Changing a nanobody against an LYR-domain protein, one variant at a time

The target is a Complex 1 LYR protein domain-containing protein from Bilateria, and the sequence used here may be only one domain of it. Proteins of the LYR family are best known for roles in assembling mitochondrial complexes. The binder is a nanobody, a single antibody domain that reaches its target mainly through three loops, CDR1, CDR2 and CDR3. Residues in both chains are numbered sequentially from the first one shown, not by an antibody scheme.

Target sequence: MSATRSNVLRLFKTMMRESQLFTSYNFRNYAIRRIRDAFKANKNLQDCDAIEAAYNEAFTTLAIIKRQVVIADMYKTDKLVLERVKQ

Starting nanobody: EVQLQASGGGLVQAGGSLRLSCAASGRTSSIAIMAWFRQAPGKEREFVTAITWSLGFPSYTDSVKGRFTISRDNAKNTVYLEMNSLKPEDTAVYYCATKGASNRGNIFRAEGYDYWGQGTQVTVSS

Predicted starting complex, target first:
């Protein structure tokens, strides 16, 4: 099934909702910021290959987020979703 | 149409550290995920870690959690694998991989990836 820009944007909204479930304030806010920035970058995509890549990334990222929300709640670890950046 | 160049392997003592790099070139606008796999002698190529390209969300196999960190530099089209607390069991050829824009294959299986770098040897002595 070919992805559409609308499908991509719907996945970003779902990622945002799932990320609210992170219990760590810092991880939650970082995840939300990354998703918001990616939404802005992807909302006007026109190229078919770029839309397919964005869909593939969003679909994969959503699955990762859902797993890591469960793992973080069980183990209370700092090994979650977020790319390590200098503080 | 994506070319991957892996580097940074070497010989280290157990407990040591290495940093691998994988630089992407060619049609990089279609990259959605970058992964590292490894293959020990006599074994199948196995998943180590992956990161989603623009969102930066990582996933790790259980045996490397807490020891390995994947990161990316999108400006350089490069991913890094920082490997700490290395064990002899980590000895393998490490491969980076990515998949085409429409490939929905399983990210934990080598068959889910279309483009592969040349391997870089990591050897951990006891």
């Amino acid at each position: 099934m070919s992805a559409t820009r609308s499908n991509v944007l719907r996945l970003f909204k779902t990622m945002m909702r799932e990320s609210q479930l992170f219990t760590s304030y810092n991880f939650r806010n970082y995840a939300i910021r990354r998703i918001r920035d990616a939404f802005k970058a992807n909302k006007n995509l026109q190229d078919c290959d770029a839309i397919e890549a964005a869909y593939n990334e969003a679909f994969t990222t959503l699955a990762i987020i859902k797993r890591q929300v469960v793992i973080a709640d069980m183990y209370k670890t700092d090994k979650l979703v977020l790319e390590r950046v200098k503080q | 149409e994506v070319q991957l160049q892996a580097s940074g392997g070497g010989l280290v003592q157990a407990g040591g550290s290495l940093r691998l790099s994988c630089a992407a070139s060619g049609r990089t606008s279609s990259i959605a995920i970058m992964a590292w796999f490894r293959q020990a002698p006599g074994k199948e190529r196995e998943f180590v870690t992956a990161i989603t390209w623009s969102l930066g969300f990582p996933s790790y196999t259980d045996s490397v959690k807490g020891r390995f960190t994947i990161s990316r530099d999108n400006a350089k089209n490069t991913v890094y694998l920082e490997m700490n607390s290395l064990k002899p069991e980590d000895t393998a050829v490490y491969y980076c991989a990515t998949k085409g824009a429409s490939n929905r294959g399983n990210i934990f299986r080598a068959e889910g990836y279309d483009y592969w770098g040349q391997g870089t040897q990591v050897t951990v002595s006891s």

The nanobody sits on a mostly helical face of the target. Part of that face is greasy, with Phe12, Met15, Ile35 and Ala38 close together. Around it lie acidic residues (Asp49, Glu52, Glu57), basic ones (Arg34, Arg67) and polar ones (Asn56, Thr60, Thr61). In the starting design, CDR2 covers the greasy part with Leu55 and Phe57, while CDR1 and CDR3 sit nearer the acidic residues.

All structures here are models, and whether a variant bound better, worse or equally well was decided by computation, not by experiment. Each variant was built on the parent, meaning the best design so far, and replaced it only if predicted to be better.

1. The first variant was Ala32Ser + Thr52Leu. In the parent, Ala32 in CDR1 packed against the target's Ala53, Asn56 and Glu57, and Thr52 in CDR2 packed against Glu57, Thr60 and Thr61 with a hydrogen bond to Thr61. Against the target, the Ala32Ser + Thr52Leu variant was predicted to perform worse than the parent, which was kept. The model could not place the variant reliably, so its new contacts are unknown. One possible reason is that leucine's side chain cannot form a hydrogen bond as threonine's can.

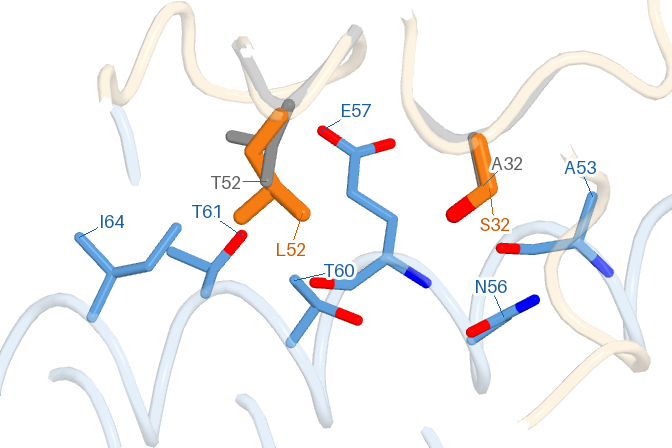
Ala32Ser and Thr52Leu laid onto the parent's pose, with old side chains in gray, new ones in orange and target residues, including Asn56, Glu57 and Thr61, in blue. Here and below, any dashes link polar atoms that lie close in one sampled model; only those that persist from model to model count as bonds in the text.

2. Next came Phe57Tyr + Arg104Ser. Phe57 in CDR2 packed against the target's Ala31, Ile35, Thr61 and Ile65, while Arg104 in CDR3 formed a salt bridge with Glu52 and packed on Tyr55 and Asn56. The Phe57Tyr + Arg104Ser variant, set against the parent, was predicted to be a weaker binder of the target, and the parent stayed. No dependable pose came out of the modelling. Tyrosine's added hydroxyl may have suited a largely greasy setting poorly, though the two changes cannot be separated.

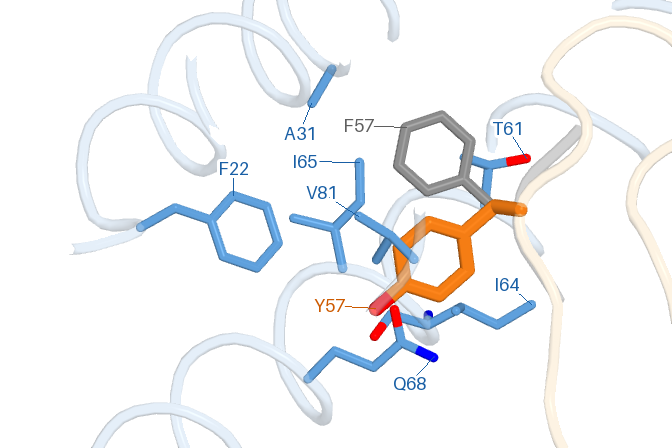
Phe57Tyr laid onto the parent's pose, near the target's Ala31, Thr61, Ile64 and Ile65.

3. This variant combined Pro58Val + Arg104His. Pro58 in CDR2 made a backbone hydrogen bond to the target's Gln68 and packed on Val81; Arg104 had the Glu52 salt bridge described above. The likely effect of Pro58Val + Arg104His was that predicted binding got neither stronger nor weaker, so the parent was kept. Val58 held the backbone bond and packed on Leu82 instead, while His104 only grazed Tyr55 and Phe59. Elsewhere, Thr52 lost its hydrogen bond to Thr61, and the binder's Lys99 gained one to Asn56. These gains and losses may have offset each other.

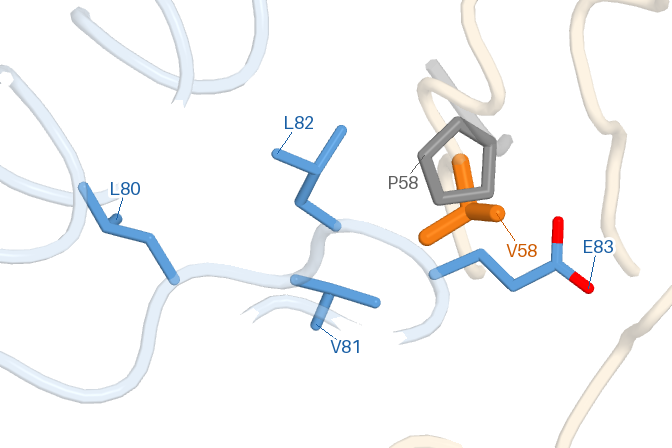
Pro58Val beside the target's Val81 and Leu82.

4. Here the changes were Ser54Asn + Phe57Val. Ser54 in CDR2 made backbone hydrogen bonds to the target's Arg34 and Glu57, plus a side-chain one to Glu57; Phe57 had the greasy contacts already listed. The Ser54Asn + Phe57Val change was predicted to hurt binding, and the parent remained. The variant's pose was too uncertain to read contacts from. Valine is smaller than phenylalanine and not aromatic, so it probably covered less of the greasy surface.

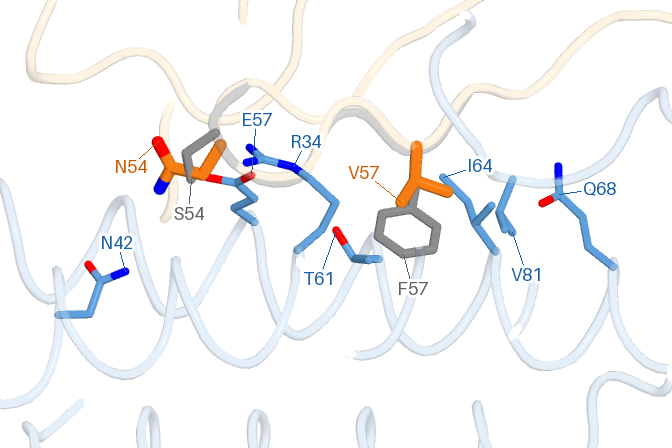
Ser54Asn and Phe57Val laid onto the parent's pose, near the target's Arg34, Glu57, Thr61 and Ile64.

5. The next pair was Trp53Lys + Ser102His. Trp53 in CDR2 gave a backbone hydrogen bond to the target's Glu57, and Ser102 in CDR3 made only slight contact with Glu52. Relative to the parent, Trp53Lys + Ser102His was predicted to weaken the association with the target by a large margin, so the parent was retained. The modelled complex was not trustworthy enough to show what replaced the old contacts. Because Trp53's listed contact ran through its backbone, the contacts alone do not explain so large a loss.

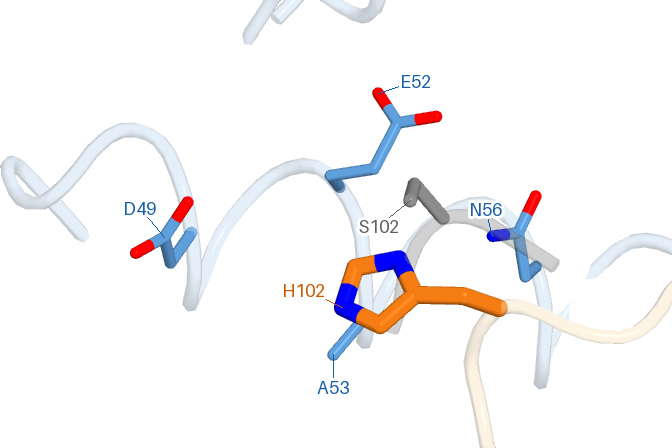
Ser102His near the target's Asp49, Glu52, Ala53 and Asn56.

6. This variant carried Leu55Ala + Phe57Ile. Leu55 in CDR2 packed against the target's Phe12, Met15, Ile35, Ala38, Glu57 and Thr61, and its backbone bonded to Glu57. Phe57 lay beside it on the same greasy face. Against the target, the Leu55Ala + Phe57Ile variant was predicted to perform worse than the parent, which stayed in place. How the variant would sit remained unclear. Both replacements are smaller, so lost greasy contact is a reasonable inference.

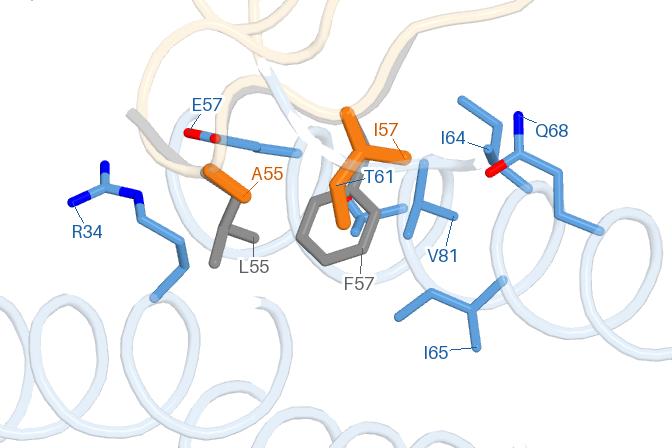
Leu55Ala and Phe57Ile laid onto the parent's pose, near the target's Glu57, Thr61, Ile64 and Ile65.

7. Trp53Tyr + Ile107Lys followed. Trp53 contributed its backbone bond to Glu57, and Ile107 in CDR3 packed on the target's Thr60. The Trp53Tyr + Ile107Lys variant, set against the parent, was predicted to be a far weaker binder of the target, and the parent was kept. The model settled on no firm arrangement. Lysine swaps a greasy side chain for a charged one, in a region that also holds the target's positive Arg67, which may have contributed.

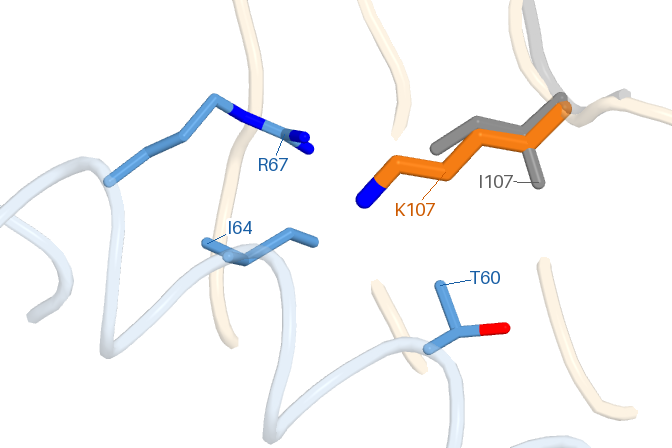
Ile107Lys laid onto the parent's pose, near the target's Thr60, Ile64 and Arg67.

8. The changes were Ser102Tyr + Ile107Val, both in CDR3. Ser102 lightly touched the target's Glu52, and Ile107 packed on Thr60. The likely effect of Ser102Tyr + Ile107Val was that predicted binding got weaker, so the parent carried on. The new contacts could not be determined with any confidence. Tyrosine is much bulkier than serine and may not have fitted there, but the old contacts were too few to settle the point.

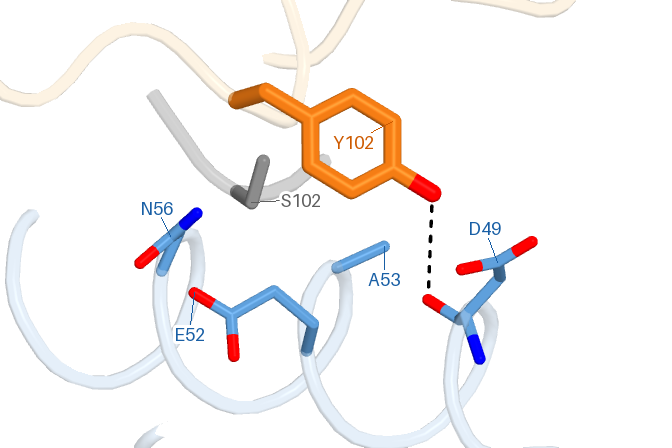
Ser102Tyr near the target's Asp49, Glu52, Ala53 and Asn56.

9. Ala101Asp + Ser102Phe also changed CDR3. Ala101 packed against the target's Glu52 and Ala53 and made a backbone hydrogen bond to Asn56; Ser102 was again the light neighbor of Glu52. The Ala101Asp + Ser102Phe change was predicted to hurt binding badly, and the parent stayed. The predicted pose was too doubtful to interpret. Aspartate would bring a negative charge close to the negative Glu52, a likely source of repulsion.

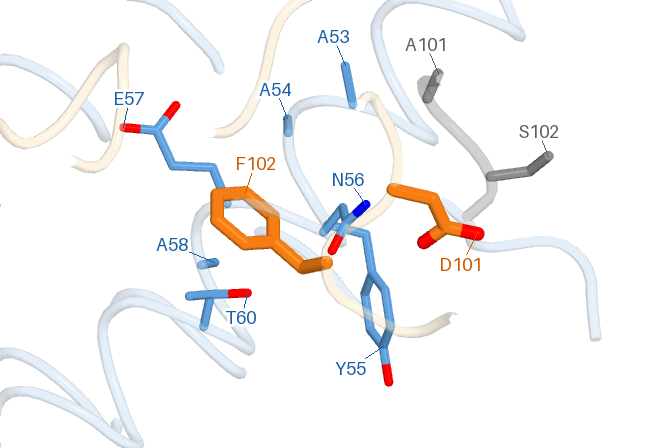
Ala101Asp and Ser102Phe laid onto the parent's pose, near the target's Ala53, Asn56, Glu57 and Thr60.

10. This variant paired Leu55Val + Phe57Trp. In the parent, both side chains covered the target's greasy patch, Leu55 reaching Phe12, Met15 and Ala38, Phe57 reaching Ala31 and Ile65, and both touching Ile35. Relative to the parent, Leu55Val + Phe57Trp was predicted to weaken the association with the target, and the parent was not replaced. Again, there was no reliable model of the new contacts. Both residues stayed greasy, so size may have mattered: valine is smaller than leucine, and tryptophan larger than phenylalanine.

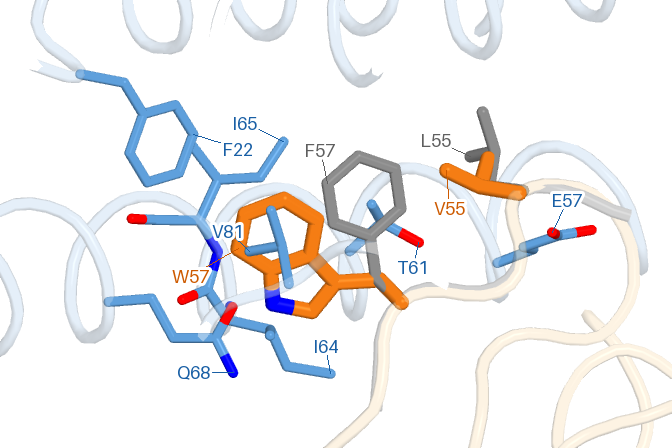
Leu55Val and Phe57Trp laid onto the parent's pose, near the target's Glu57, Thr61, Ile64 and Ile65.

11. Next were Leu55Lys + Arg104Lys. Leu55 held its central greasy place, and Arg104 its salt bridge to the target's Glu52. Against the target, the Leu55Lys + Arg104Lys variant was predicted to perform far worse than the parent, which was kept. The model offered no convincing placement. A charged lysine among Phe12, Met15, Ile35 and Ala38 is a probable problem, whereas Arg104Lys at least preserved the charge.

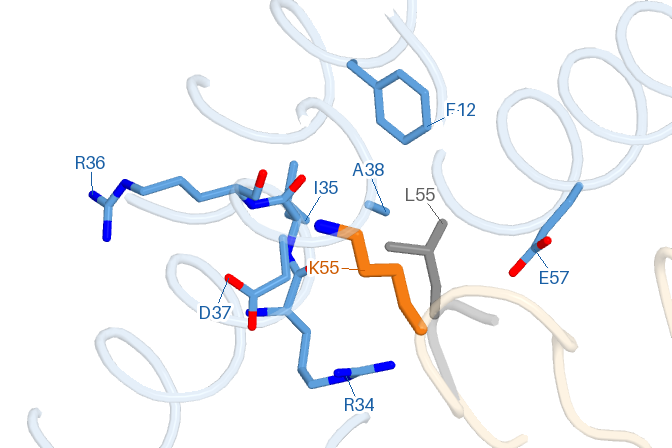
Leu55Lys laid onto the parent's pose, near the target's Phe12, Arg34, Ile35 and Ala38.

12. Arg27Ile + Ser30Trp changed CDR1. Arg27 packed on the target's Asp49 and formed a salt bridge with it, while Ser30 only brushed Ala53. The Arg27Ile + Ser30Trp variant, set against the parent, was predicted to be an equivalent binder of the target, so the parent stayed. The nanobody was modelled in a different pose, where Ile27 had no lasting contact and Trp30 only skimmed Arg67. That shift prevents a residue-by-residue explanation.

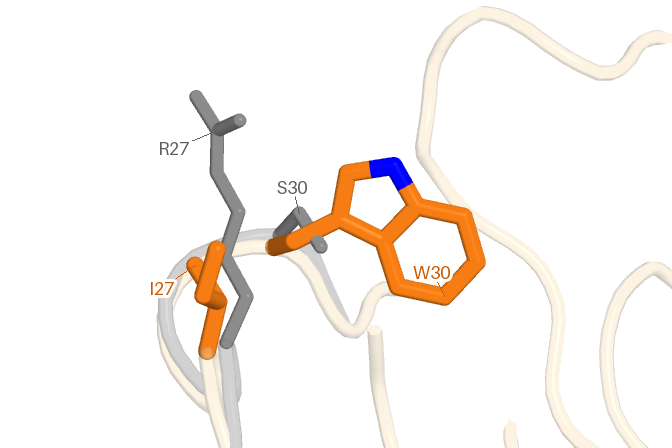
Arg27Ile and Ser30Trp in the variant's new pose with the old binder overlaid, and no target residue close enough to be drawn.

13. The pair was Trp53Asn + Ser102Asn. Trp53 supplied the backbone bond to the target's Glu57, and Ser102 the faint contact with Glu52. The likely effect of Trp53Asn + Ser102Asn was that predicted binding got much weaker, and the parent was retained. The complex could not be modelled with confidence. Asparagine lacks tryptophan's large aromatic surface, but the recorded contacts do not show what that surface was doing.

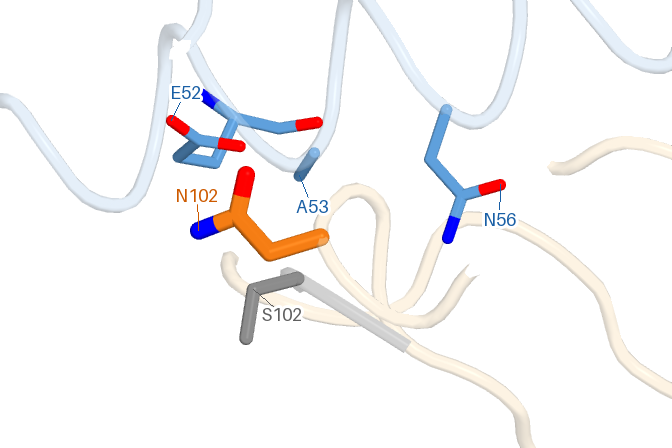
Ser102Asn near the target's Glu52, Ala53 and Asn56.

14. Gly56Lys + Lys99Thr came next. Gly56 in CDR2 lightly touched the target's Glu57, and Lys99 in CDR3 lightly touched Asn56. The Gly56Lys + Lys99Thr change was predicted to help binding by a large margin, and this variant became the new parent. Lys56 made a backbone hydrogen bond to Tyr30, though its positive charge sat near the target's Arg34. Thr99 still made only slight contact with Asn56. Phe57 now packed on Arg34 and the binder's Ile33 on Thr60, while Ile107 lost its packing on Thr60. These modest shifts do not explain the size of the gain.

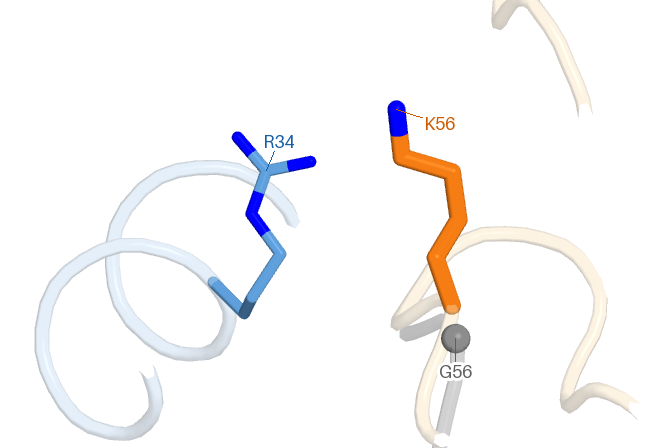
Gly56Lys near the target's Arg34.

15. On the new parent, the changes were Ser30Thr + Asn106Asp. Ser30 in CDR1 made slight contact with the target's Asp49 and Ala53; Asn106 in CDR3 had no steady contact. Relative to the parent, Ser30Thr + Asn106Asp was predicted to strengthen the association with the target, and the variant became the parent in turn. Thr30 now packed on Asp49, perhaps because threonine is slightly larger than serine. Asp106 still had no steady contact, so its part is unclear.

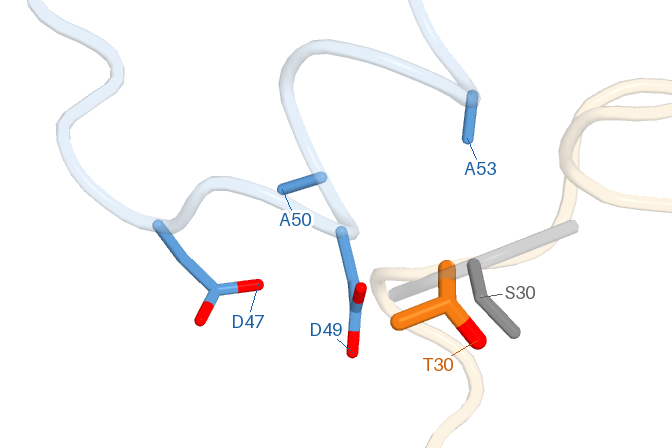
Ser30Thr near the target's Asp47, Asp49, Ala50 and Ala53.

16. This variant held Arg27Trp + Ser54Arg. Arg27 now formed salt bridges with the target's Asp47 and Asp49, and Ser54 kept its hydrogen bonds to Arg34 and Glu57. Against the target, the Arg27Trp + Ser54Arg variant was predicted to perform worse than the parent, which was kept. Arg54 gained a salt bridge with Glu57 but lost the backbone bond to Arg34, and Trp27 had no steady contact. Losing the charge pairing at position 27 may have outweighed the new one at 54.

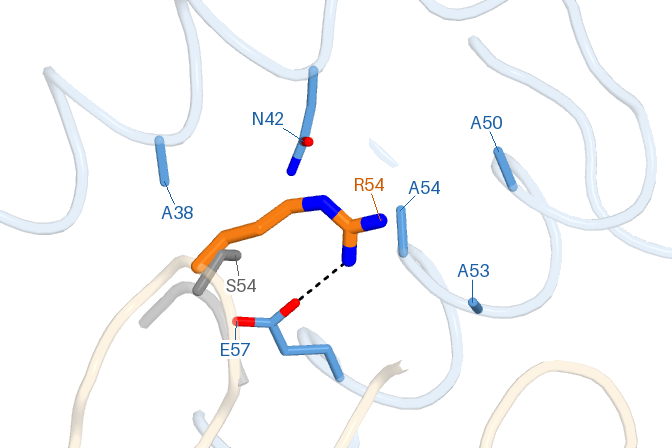
Ser54Arg near the target's Asn42, Ala50, Ala53 and Glu57.

17. The last variant was Thr30Ser + Lys56Gly, restoring the starting residues at both positions. Thr30 packed on the target's Asp49, and Lys56 lay near Arg34. The Thr30Ser + Lys56Gly variant, set against the parent, was predicted to be a far weaker binder of the target, so the parent stood. Ser30 only touched Ala53 lightly, Gly56 lightly met Arg34 and Glu57, and Arg27 lost its salt bridge with Asp47. Serine's smaller size may explain the lost packing, but not the whole drop.

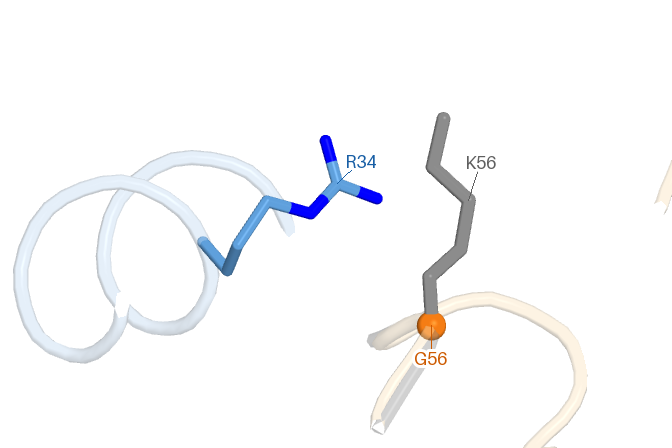
Lys56Gly near the target's Arg34.

The overall best was therefore the variant from paragraph 15: the starting design with Ser30Thr, Gly56Lys, Lys99Thr and Asn106Asp. It was predicted to bind far better than the start.

Final nanobody: EVQLQASGGGLVQAGGSLRLSCAASGRTSTIAIMAWFRQAPGKEREFVTAITWSLKFPSYTDSVKGRFTISRDNAKNTVYLEMNSLKPEDTAVYYCATTGASNRGDIFRAEGYDYWGQGTQVTVSS

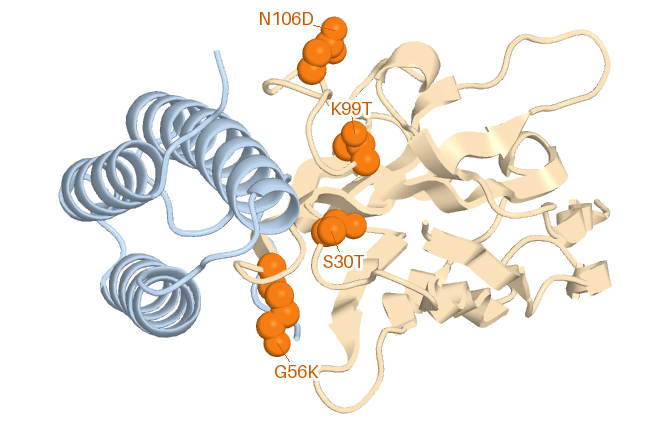
The whole final complex, with the target in pale blue, the binder in pale orange and the side chains that differ from the start as orange spheres.

The predictions favor a nanobody whose CDR2 carries most of the interface. At position 55, leucine suits the greasy patch around Phe12, Met15, Ile35 and Ala38; alanine, valine and lysine all came in losing pairs. At 57, phenylalanine was favored over tyrosine, valine, isoleucine and tryptophan, again always alongside another change. Trp53 is best left alone: lysine, tyrosine and asparagine all accompanied large predicted losses, for reasons the contacts do not reveal. Ser54 is also worth keeping, since neither asparagine nor arginine came with a gain.

Lysine at 56 is the most promising addition. It arrived with a large predicted gain and left with a large predicted loss, though never alone, and its nearness to Arg34 offers no obvious reason.

In CDR1, a positive side chain at 27 can pair with the target's Asp47 and Asp49, and threonine at 30 can pack on Asp49. The case for Arg27 is weaker, because its replacement by isoleucine was predicted to be neutral in a shifted pose.

In CDR3, small residues at 101 and 102 look safest, and a negative charge beside Glu52 is best avoided. Position 104 is less clear: histidine was tolerated in one pair, while serine and lysine appeared in losing ones. Lysine at 107 also looks unwise, although the packing of Ile107 on Thr60 was not essential to the best design. Since every variant carried two changes, testing them singly would be the natural next step.